# Designing a minibinder against D-aminoacyl-tRNA deacylase

The starting design is a 67-residue minibinder that rests a strand and a helix against D-aminoacyl-tRNA deacylase. All structures here are computed, and every effect on binding reflects how a prediction model rates the interface, with nothing measured.

Target sequence: MRAVVQKVKKSSVKVDGKVVGQIGKGINALIGITEGDTLEDIEYLKNKILNLRIFEDEEGKLNKSLKDVNGELLVISQFTLYGDCRRGRRPSFIEALSGDKSEKIYNDFVDLCRKEVPNVQTGVFGAHMDVDIQNDGPVTLLIDSKKVF

Starting binder: GYDDDDPGLFPEEDVDLEFTFRLRGLTVTARVAKEEGIIEFQPTNNKNIELIVEAAAAALDLVEEMR

A model of the two together, with the target as the first chain:
């Protein structure tokens, strides 16, 4: 299971020109799900993302987590995090192979985040999403639950 | 990292690998912190999700080649 995490001043997601999720200060998390992902992979990413000390304290040092700053979380499904450079770069093949299983894992991840973060927003799973990001830093991180690096 | 006991912070001194690559005419820097399980990278356009995802995929391919 993979995440691309961005620290944001604000972020939103549109489907068919309509905003379906938005946050202020917090984290935008792009989530990729692969075959063989389990509850252990879900818990690893949740704990890593929520405990990342990427927010500044009063001295300007990155010492605070998402929870410490009462930050918000926007969770976006992004299957191409596991796609190689397949022709057309379309996620449709991955969706066809594992759509229902991936959706369950995605929903379980969101549900676990909601136990610890009051405001968790989402896109629409498997939809074409237009994501707007105001990166605050910039801070852009890649995390992998299988620790392939 | 002399006193590197702050697990919620990823200090830049803990970078095991730093590399630069080109993606669609843009330069991307990736910094690998293996102990933290994190790759930090700076896409030149942090608003473009497609570029960010491609930068992440390219960084993983390069890390795999260096094994």
């Amino acid at each position: 299971m993979r995440a691309v995490v961005q620290k944001v001043k604000k972020s939103s997601v549109k489907v068919d020109g309509k905003v379906v999720g938005q946050i202020g200060k917090g984290i935008n998390a792009l989530i990729g799900i692969t075959e063989g992902d389990t509850l252990e992979d879900i818990e690893y990413l949740k704990n890593k993302i929520l405990n990342l000390r990427i927010f500044e304290d009063e001295e300007g040092k990155l010492n605070k987590s998402l929870k410490d700053v009462n930050g918000e979380l926007l969770v976006i499904s992004q299957f191409t995090l596991y796609g190689d450079c397949r022709r057309g770069r379309r996620p449709s093949f991955i969706e066809a192979l594992s759509g229902d299983k991936s959706e369950k894992i995605y929903n379980d991840f969101v549900d676990l985040c909601r136990k610890e973060v009051p405001n968790v927003q989402t896109g629409v799973f498997g939809a074409h999403m237009d994501v707007d990001i105001q990166n605050d830093g910039p801070v852009t991180l890649l995390i992998d639950s299988k620790k392939v690096f | 990292g002399y006193d590197d006991d702050d697990p919620g912070l990823f200090p830049e001194e803990d970078v095991d690998l730093e590399f630069t690559f080109r993606l669609r005419g843009l330069t991307v820097t990736a910094r690998v912190a293996k102990e933290e399980g994190i790759i930090e990278f700076q896409p030149t356009n942090n608003k473009n999700i497609e570029l960010i995802v491609e930068a992440a995929a390219a960084a993983l391919d390069l890390v795999e080649e260096m094994r």

The binder's third strand pairs with a target strand, I39 and F41 making backbone hydrogen bonds with target L142 and T140. Along the helix, I49, V53, A56, L60 and V63 cover a mostly hydrophobic surface stretching from target I133 to F149. Below, residues belong to the binder unless assigned to the target, and each mutant is built from and compared with the template, the best design so far.

## 1. F10V+F41Y+E54R+R67Q

F41 lies against target T140 and L142, and R67 hydrogen-bonds to the backbone of target V148. F10 and E54 have no stable contacts. The combination is predicted to be very harmful.

The binder shifts, with Y41 keeping the strand pairing, Q67 losing its hydrogen bond and V10 remaining free. R54 forms a salt bridge with target D84 but also meets the like-charged target R86. Repulsion, the lost bond or the added hydroxyl could each contribute.

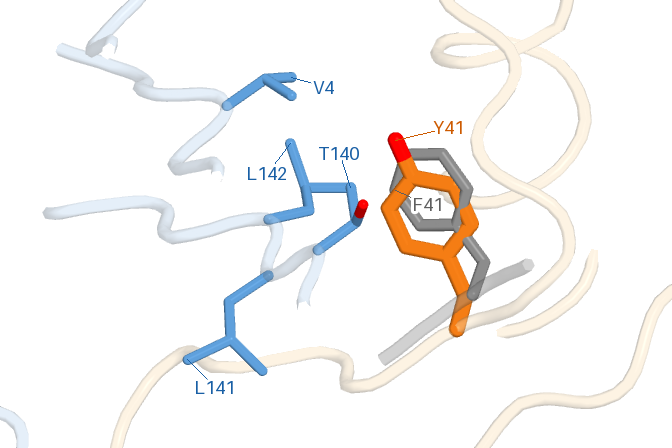
F41Y beside target V4, T140, L141 and L142, with the old side chain gray, the new one orange and target residues blue. Throughout, dashed lines are the polar contacts of just the one model drawn; the description keeps to bonds found in a majority of the models.

## 2. I49S+E54V+A56S+R67P

I49 nestles among target L30, V131 and I133, A56 touches target L142, and R67 bonds to target V148, while E54 is free. This mutant is also predicted to be very harmful.

It cannot be placed reliably on the target. Putting two polar serines on the hydrophobic helix face is a plausible cause.

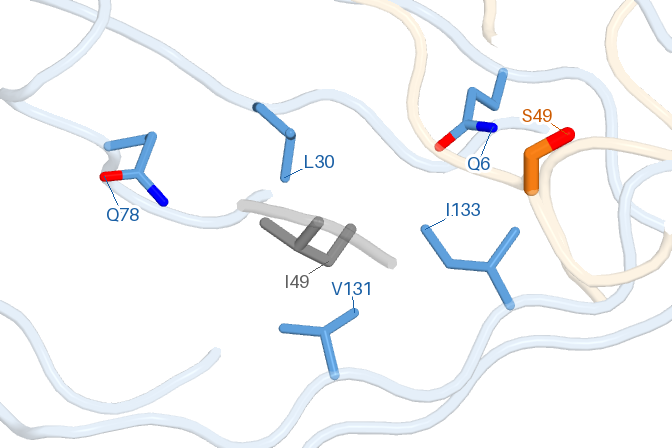
I49S overlaid on the template's pose, near target Q6, L30, Q78, V131 and I133.

## 3. P7K+L9V

Both positions are in a loop, where P7 has no lasting contact and L9 only grazes target R53 and L62. The pair is predicted to be helpful and enters the template.

V9 settles against target I54 and V139, while K7 stays free. Elsewhere, T44 hydrogen-bonds to target T140 and N45 meets target P138, though N46 leaves target N135. Better seating of the loops probably accounts for the gain.

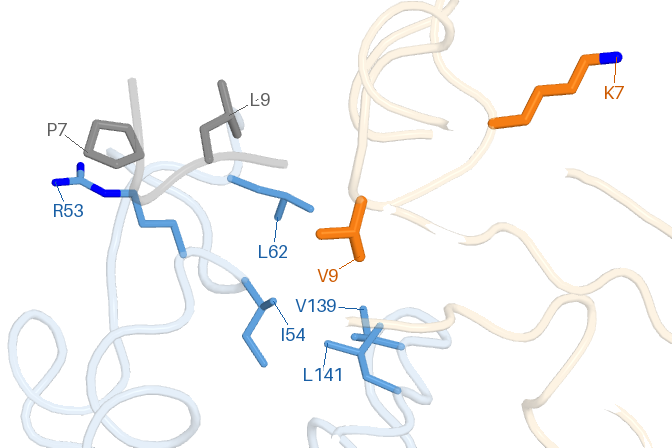
L9V and P7K, with the earlier binder overlaid on the new pose, near target R53, I54, L62, V139 and L141.

## 4. F41W+N45L

F41 sits in the paired strand against target T140 and L142, and N45 touches target P138. The prediction is that replacing them is severely harmful.

No dependable binding arrangement emerges. Tryptophan may be too bulky for the strand position, although N45L could share the blame.

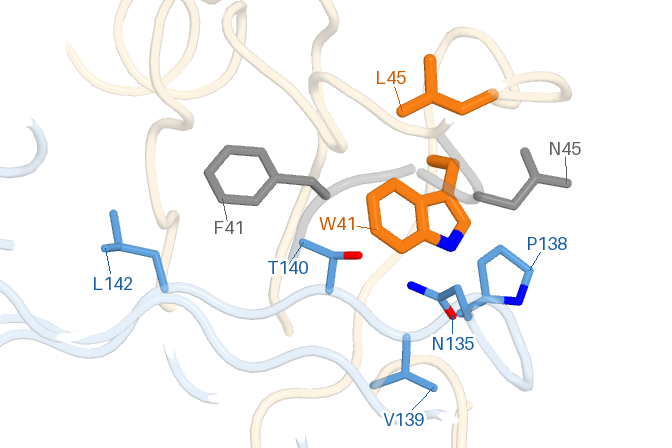
F41W and N45L overlaid on the template's pose, with target N135, P138, V139, T140 and L142.

## 5. Y2I+G37L

Y2 leans on target L62. G37, in the third strand, lightly brushes target Y44, L142, I143, D144 and F149. These substitutions are predicted to be strongly harmful.

L37 gains a backbone bond to target L142 and contact with target F149, but the binder moves, and I39 now pairs with target T140. I2 loses its contact, and V9 leaves target V139. The strand appears to slip out of register, perhaps because leucine needs room that glycine does not.

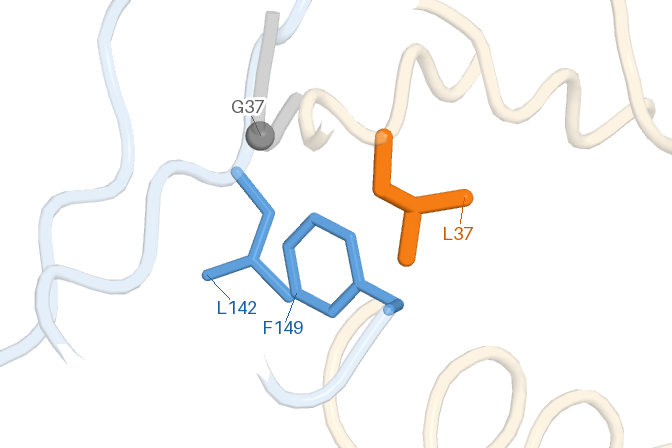
G37L near target L142 and F149, with the earlier binder overlaid on the new pose.

## 6. F41T+E65Q

F41 again gives up its ring beside target T140 and L142, while helix residue E65 has no regular partner. The result is predicted to be very harmful.

The binder's placement becomes uncertain. Threonine generally suits strands, so the loss suggests that this site also needs phenylalanine's hydrophobic shape.

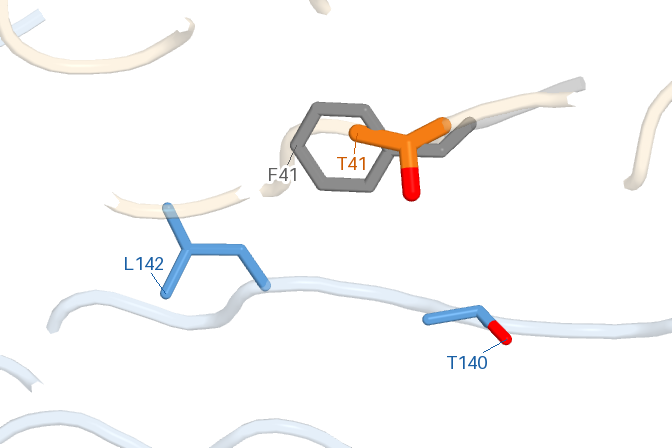
F41T beside target T140 and L142.

## 7. K34L+E64W

Loop residue K34 rests on target F149, and helix residue E64 makes no persistent contact. Changing both is predicted to be highly harmful.

L34 scarcely reaches target F149, W64 finds no partner, and Y2 leaves target L62. These modest changes do not explain so large a loss.

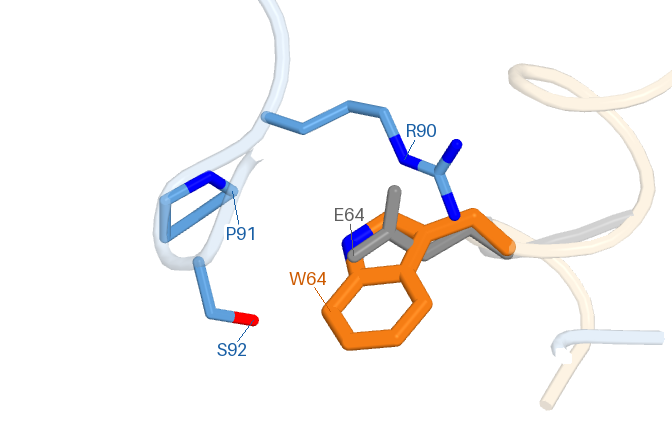
E64W with target R90, P91 and S92.

## 8. T44H+K47F

In the loop before the helix, T44 hydrogen-bonds to target T140 and K47 touches target I133. The mutant is predicted to be harmless but offers no gain, so the template stays.

H44 loses contact, and F47 only skims target Q6 and T140. New backbone bonds, including one between G37 and target D144, may offset these and other lost contacts.

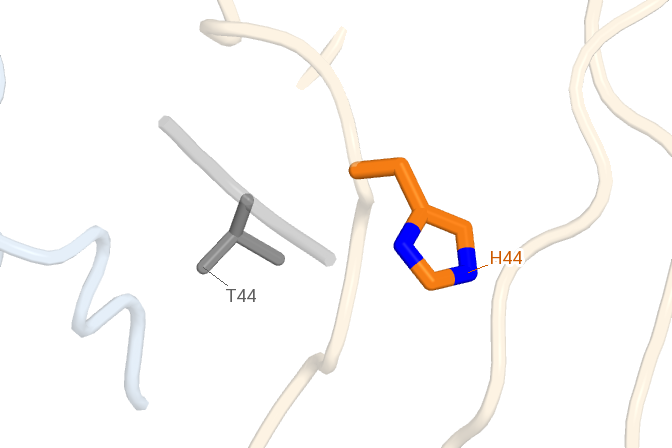
T44H, with the earlier binder overlaid on the new pose and no target residue close enough to draw.

## 9. I39W+I49M

I39 pairs with target L142 and touches target F149, while I49 meets target L30, V131 and I133. Replacing both isoleucines is predicted to be very harmful.

The modelled complex is too uncertain to read. Both replacements are hydrophobic, which points to size or shape as the problem, possibly that of the large tryptophan.

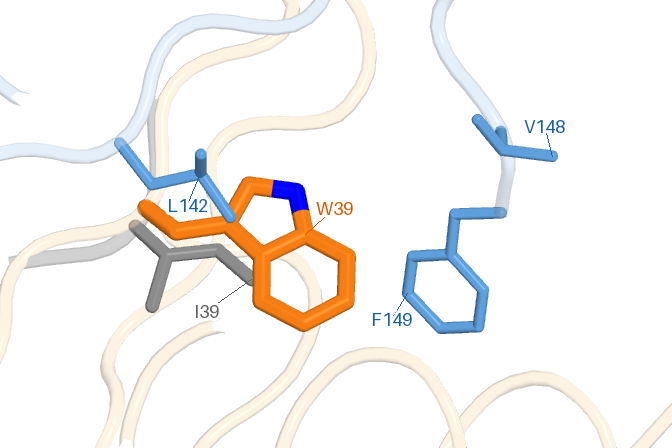
I39W beside target L142, V148 and F149.

## 10. E36R+A57V

E36 makes a backbone hydrogen bond and a salt bridge with target K48. A57, on the helix, has no consistent contact. Together the substitutions are predicted to be helpful, and both are carried forward.

V57 reaches target L81, and R36 keeps the backbone bond without the salt bridge. V9 adds target L141 and V32 adds target F149, while I38, T44 and N45 lose some packing. Valine plausibly extends the helix's hydrophobic face, though its effect is not isolated.

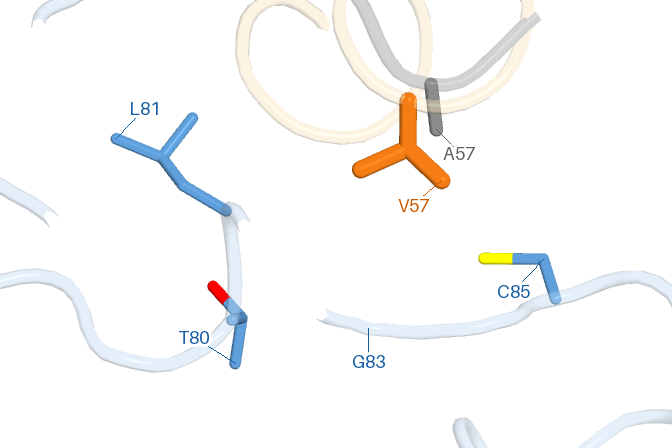
A57V near target T80, L81, G83 and C85.

## 11. K34Y+A56V+L60M+R67W

K34 touches target F149, A56 touches target L142, and L60 contacts both of those and target R2. R67 bonds to target V148. This set is predicted to be harmful.

Y34 keeps its contact, V56 adds target L81 and M60 adds target V148. However, W67 disengages, and V32 and V63 both leave target F149. The added packing seemingly fails to repay these losses around the target's C-terminus.

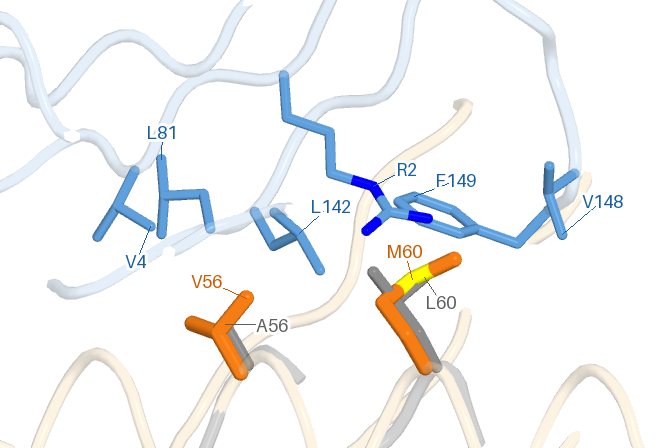
L60M and A56V among target R2, V4, L81, L142, V148 and F149.

## 12. G1S+K34R+I39M+L60F

G1 grazes target N63. K34, I39 and L60 surround target F149, with the latter two also on target L142. The prediction is neutral, and the template is retained.

S1 is free, R34 and M39 preserve their contacts, and F60 adds target I143, while I49 loses target L30. These sites appear to tolerate substitutions that conserve charge or hydrophobic character with moderate changes in shape.

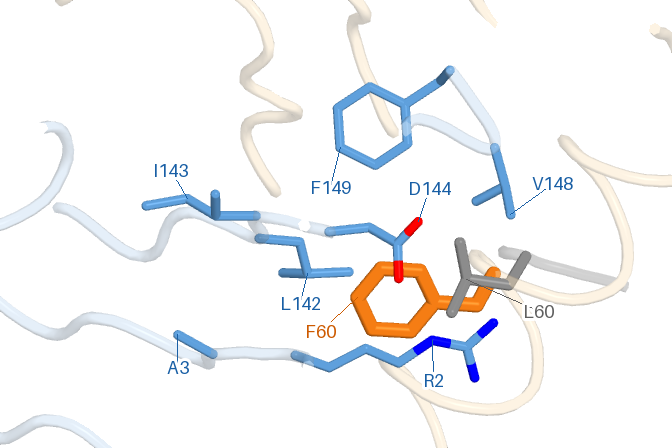
L60F among target R2, A3, L142, I143, D144, V148 and F149.

## 13. V32A+K34W+V53I+R67W

V32, in the second strand, joins K34 on target F149. V53 lies against target Q78, T80 and L81, and R67 bonds to target V148. The four changes are predicted to be very harmful.

I53 adds target L30 and W34 stays on target F149, but A32 and W67 make no lasting contact, and V9 comes away from target L62. A looser hold on the target's C-terminus is again a possible reason.

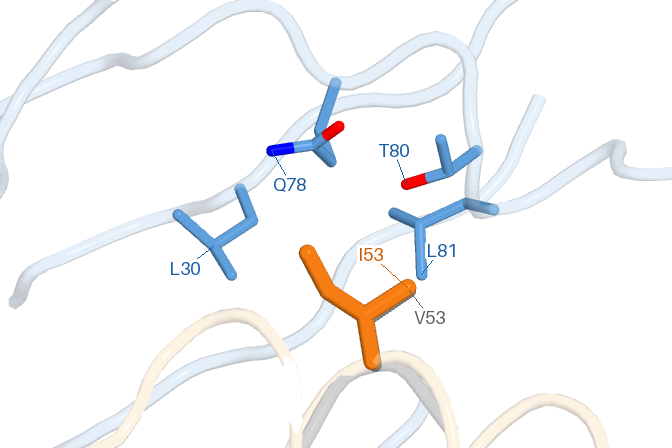
V53I beside target L30, Q78, T80 and L81.

## 14. V9Y+P43M+N46A+K47D

In the current template, V9 touches target I54, L62, V139 and L141. N46 makes a backbone bond to target Q6 and rests on target N135, K47 grazes target I133, and P43 is free. These loop substitutions are predicted to be helpful, and all four join the template.

Y9 trades target V139 for target R53 and gains a backbone bond with target L62. A46 makes backbone bonds to target Q6 and N135 and touches target P138, whereas M43 and D47 have little or no contact. Firmer anchoring of both loops is the likely benefit.

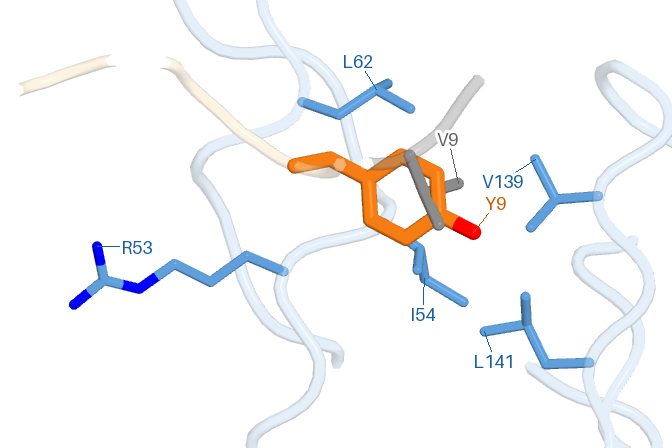
V9Y, with the earlier binder overlaid on the new pose, near target R53, I54, L62, V139 and L141.

## 15. D3E+E50D

Neither loop residue D3 nor helix residue E50 has a stable target contact. The exchanges are predicted to be harmless, with no advantage, and are not kept.

Both residues remain acidic and off the interface, which probably explains the tolerance. Elsewhere, R67 gains packing against target V148, and D61 loses a salt bridge with target R86.

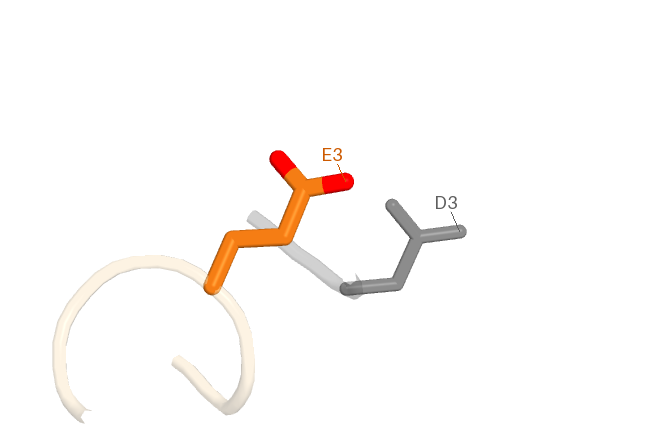
D3E, with no target residue near enough to show.

## 16. F41E+L60G+D61N+R67V

F41 and L60 both contact target L142, D61 forms a salt bridge with target R86, and R67 bonds to target V148. Replacing them all is predicted to be severely harmful.

No credible placement is found. Likely causes include a charge at a hydrophobic site and a glycine that removes packing and tends to destabilize helices.

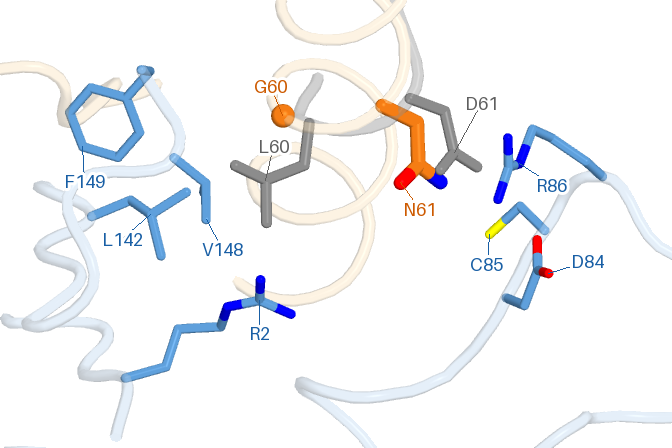
L60G and D61N overlaid on the template's pose, near target R2, D84, C85, R86, L142, V148 and F149.

## The final design and what the target favors

The best design is mutant 14, which differs from the start by P7K+L9Y+E36R+P43M+N46A+K47D+A57V. Its interface is modelled with confidence, and its predicted binding is far better than the starting design's.

Final binder: GYDDDDKGYFPEEDVDLEFTFRLRGLTVTARVAKERGIIEFQMTNADNIELIVEAAVAALDLVEEMR

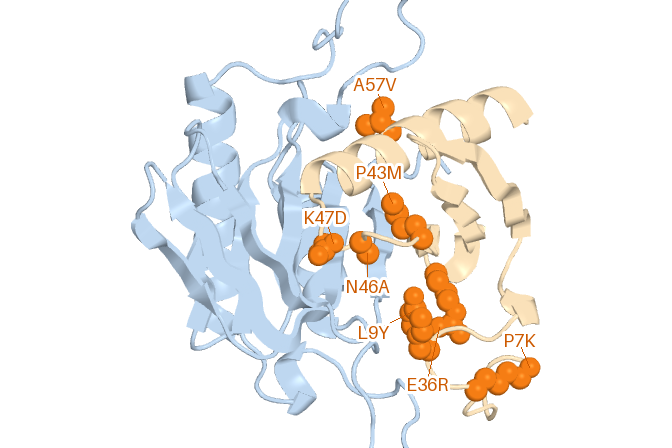
The whole final complex, with the target pale blue, the binder pale orange and side chains that differ from the start as orange spheres.

The predictions favor a strand paired in register with target T140 and L142. Position 39 accepts isoleucine or methionine, while position 41 is best left as phenylalanine: every mutant replacing it fares much worse, though each carries other changes too.

On the helix, they favor hydrophobic side chains at I49, V53, A56, V57, L60 and V63, with phenylalanine tolerated at 60. Acidic D61 and E64 complement target R86. Around target V148 and F149, the preferred arrangement keeps V32, a long basic residue at 34, and R67. In the loops, it has Y9 against target I54 and L62, and backbone bonds from A46 to target Q6 and N135.

Since substitutions always come in groups, the cautions are inferences. The predictions argue against polar residues on the hydrophobic face, tryptophan in the paired strand, a bulky replacement for G37, and extra contacts gained at the expense of strand register or the hold on the target's C-terminus.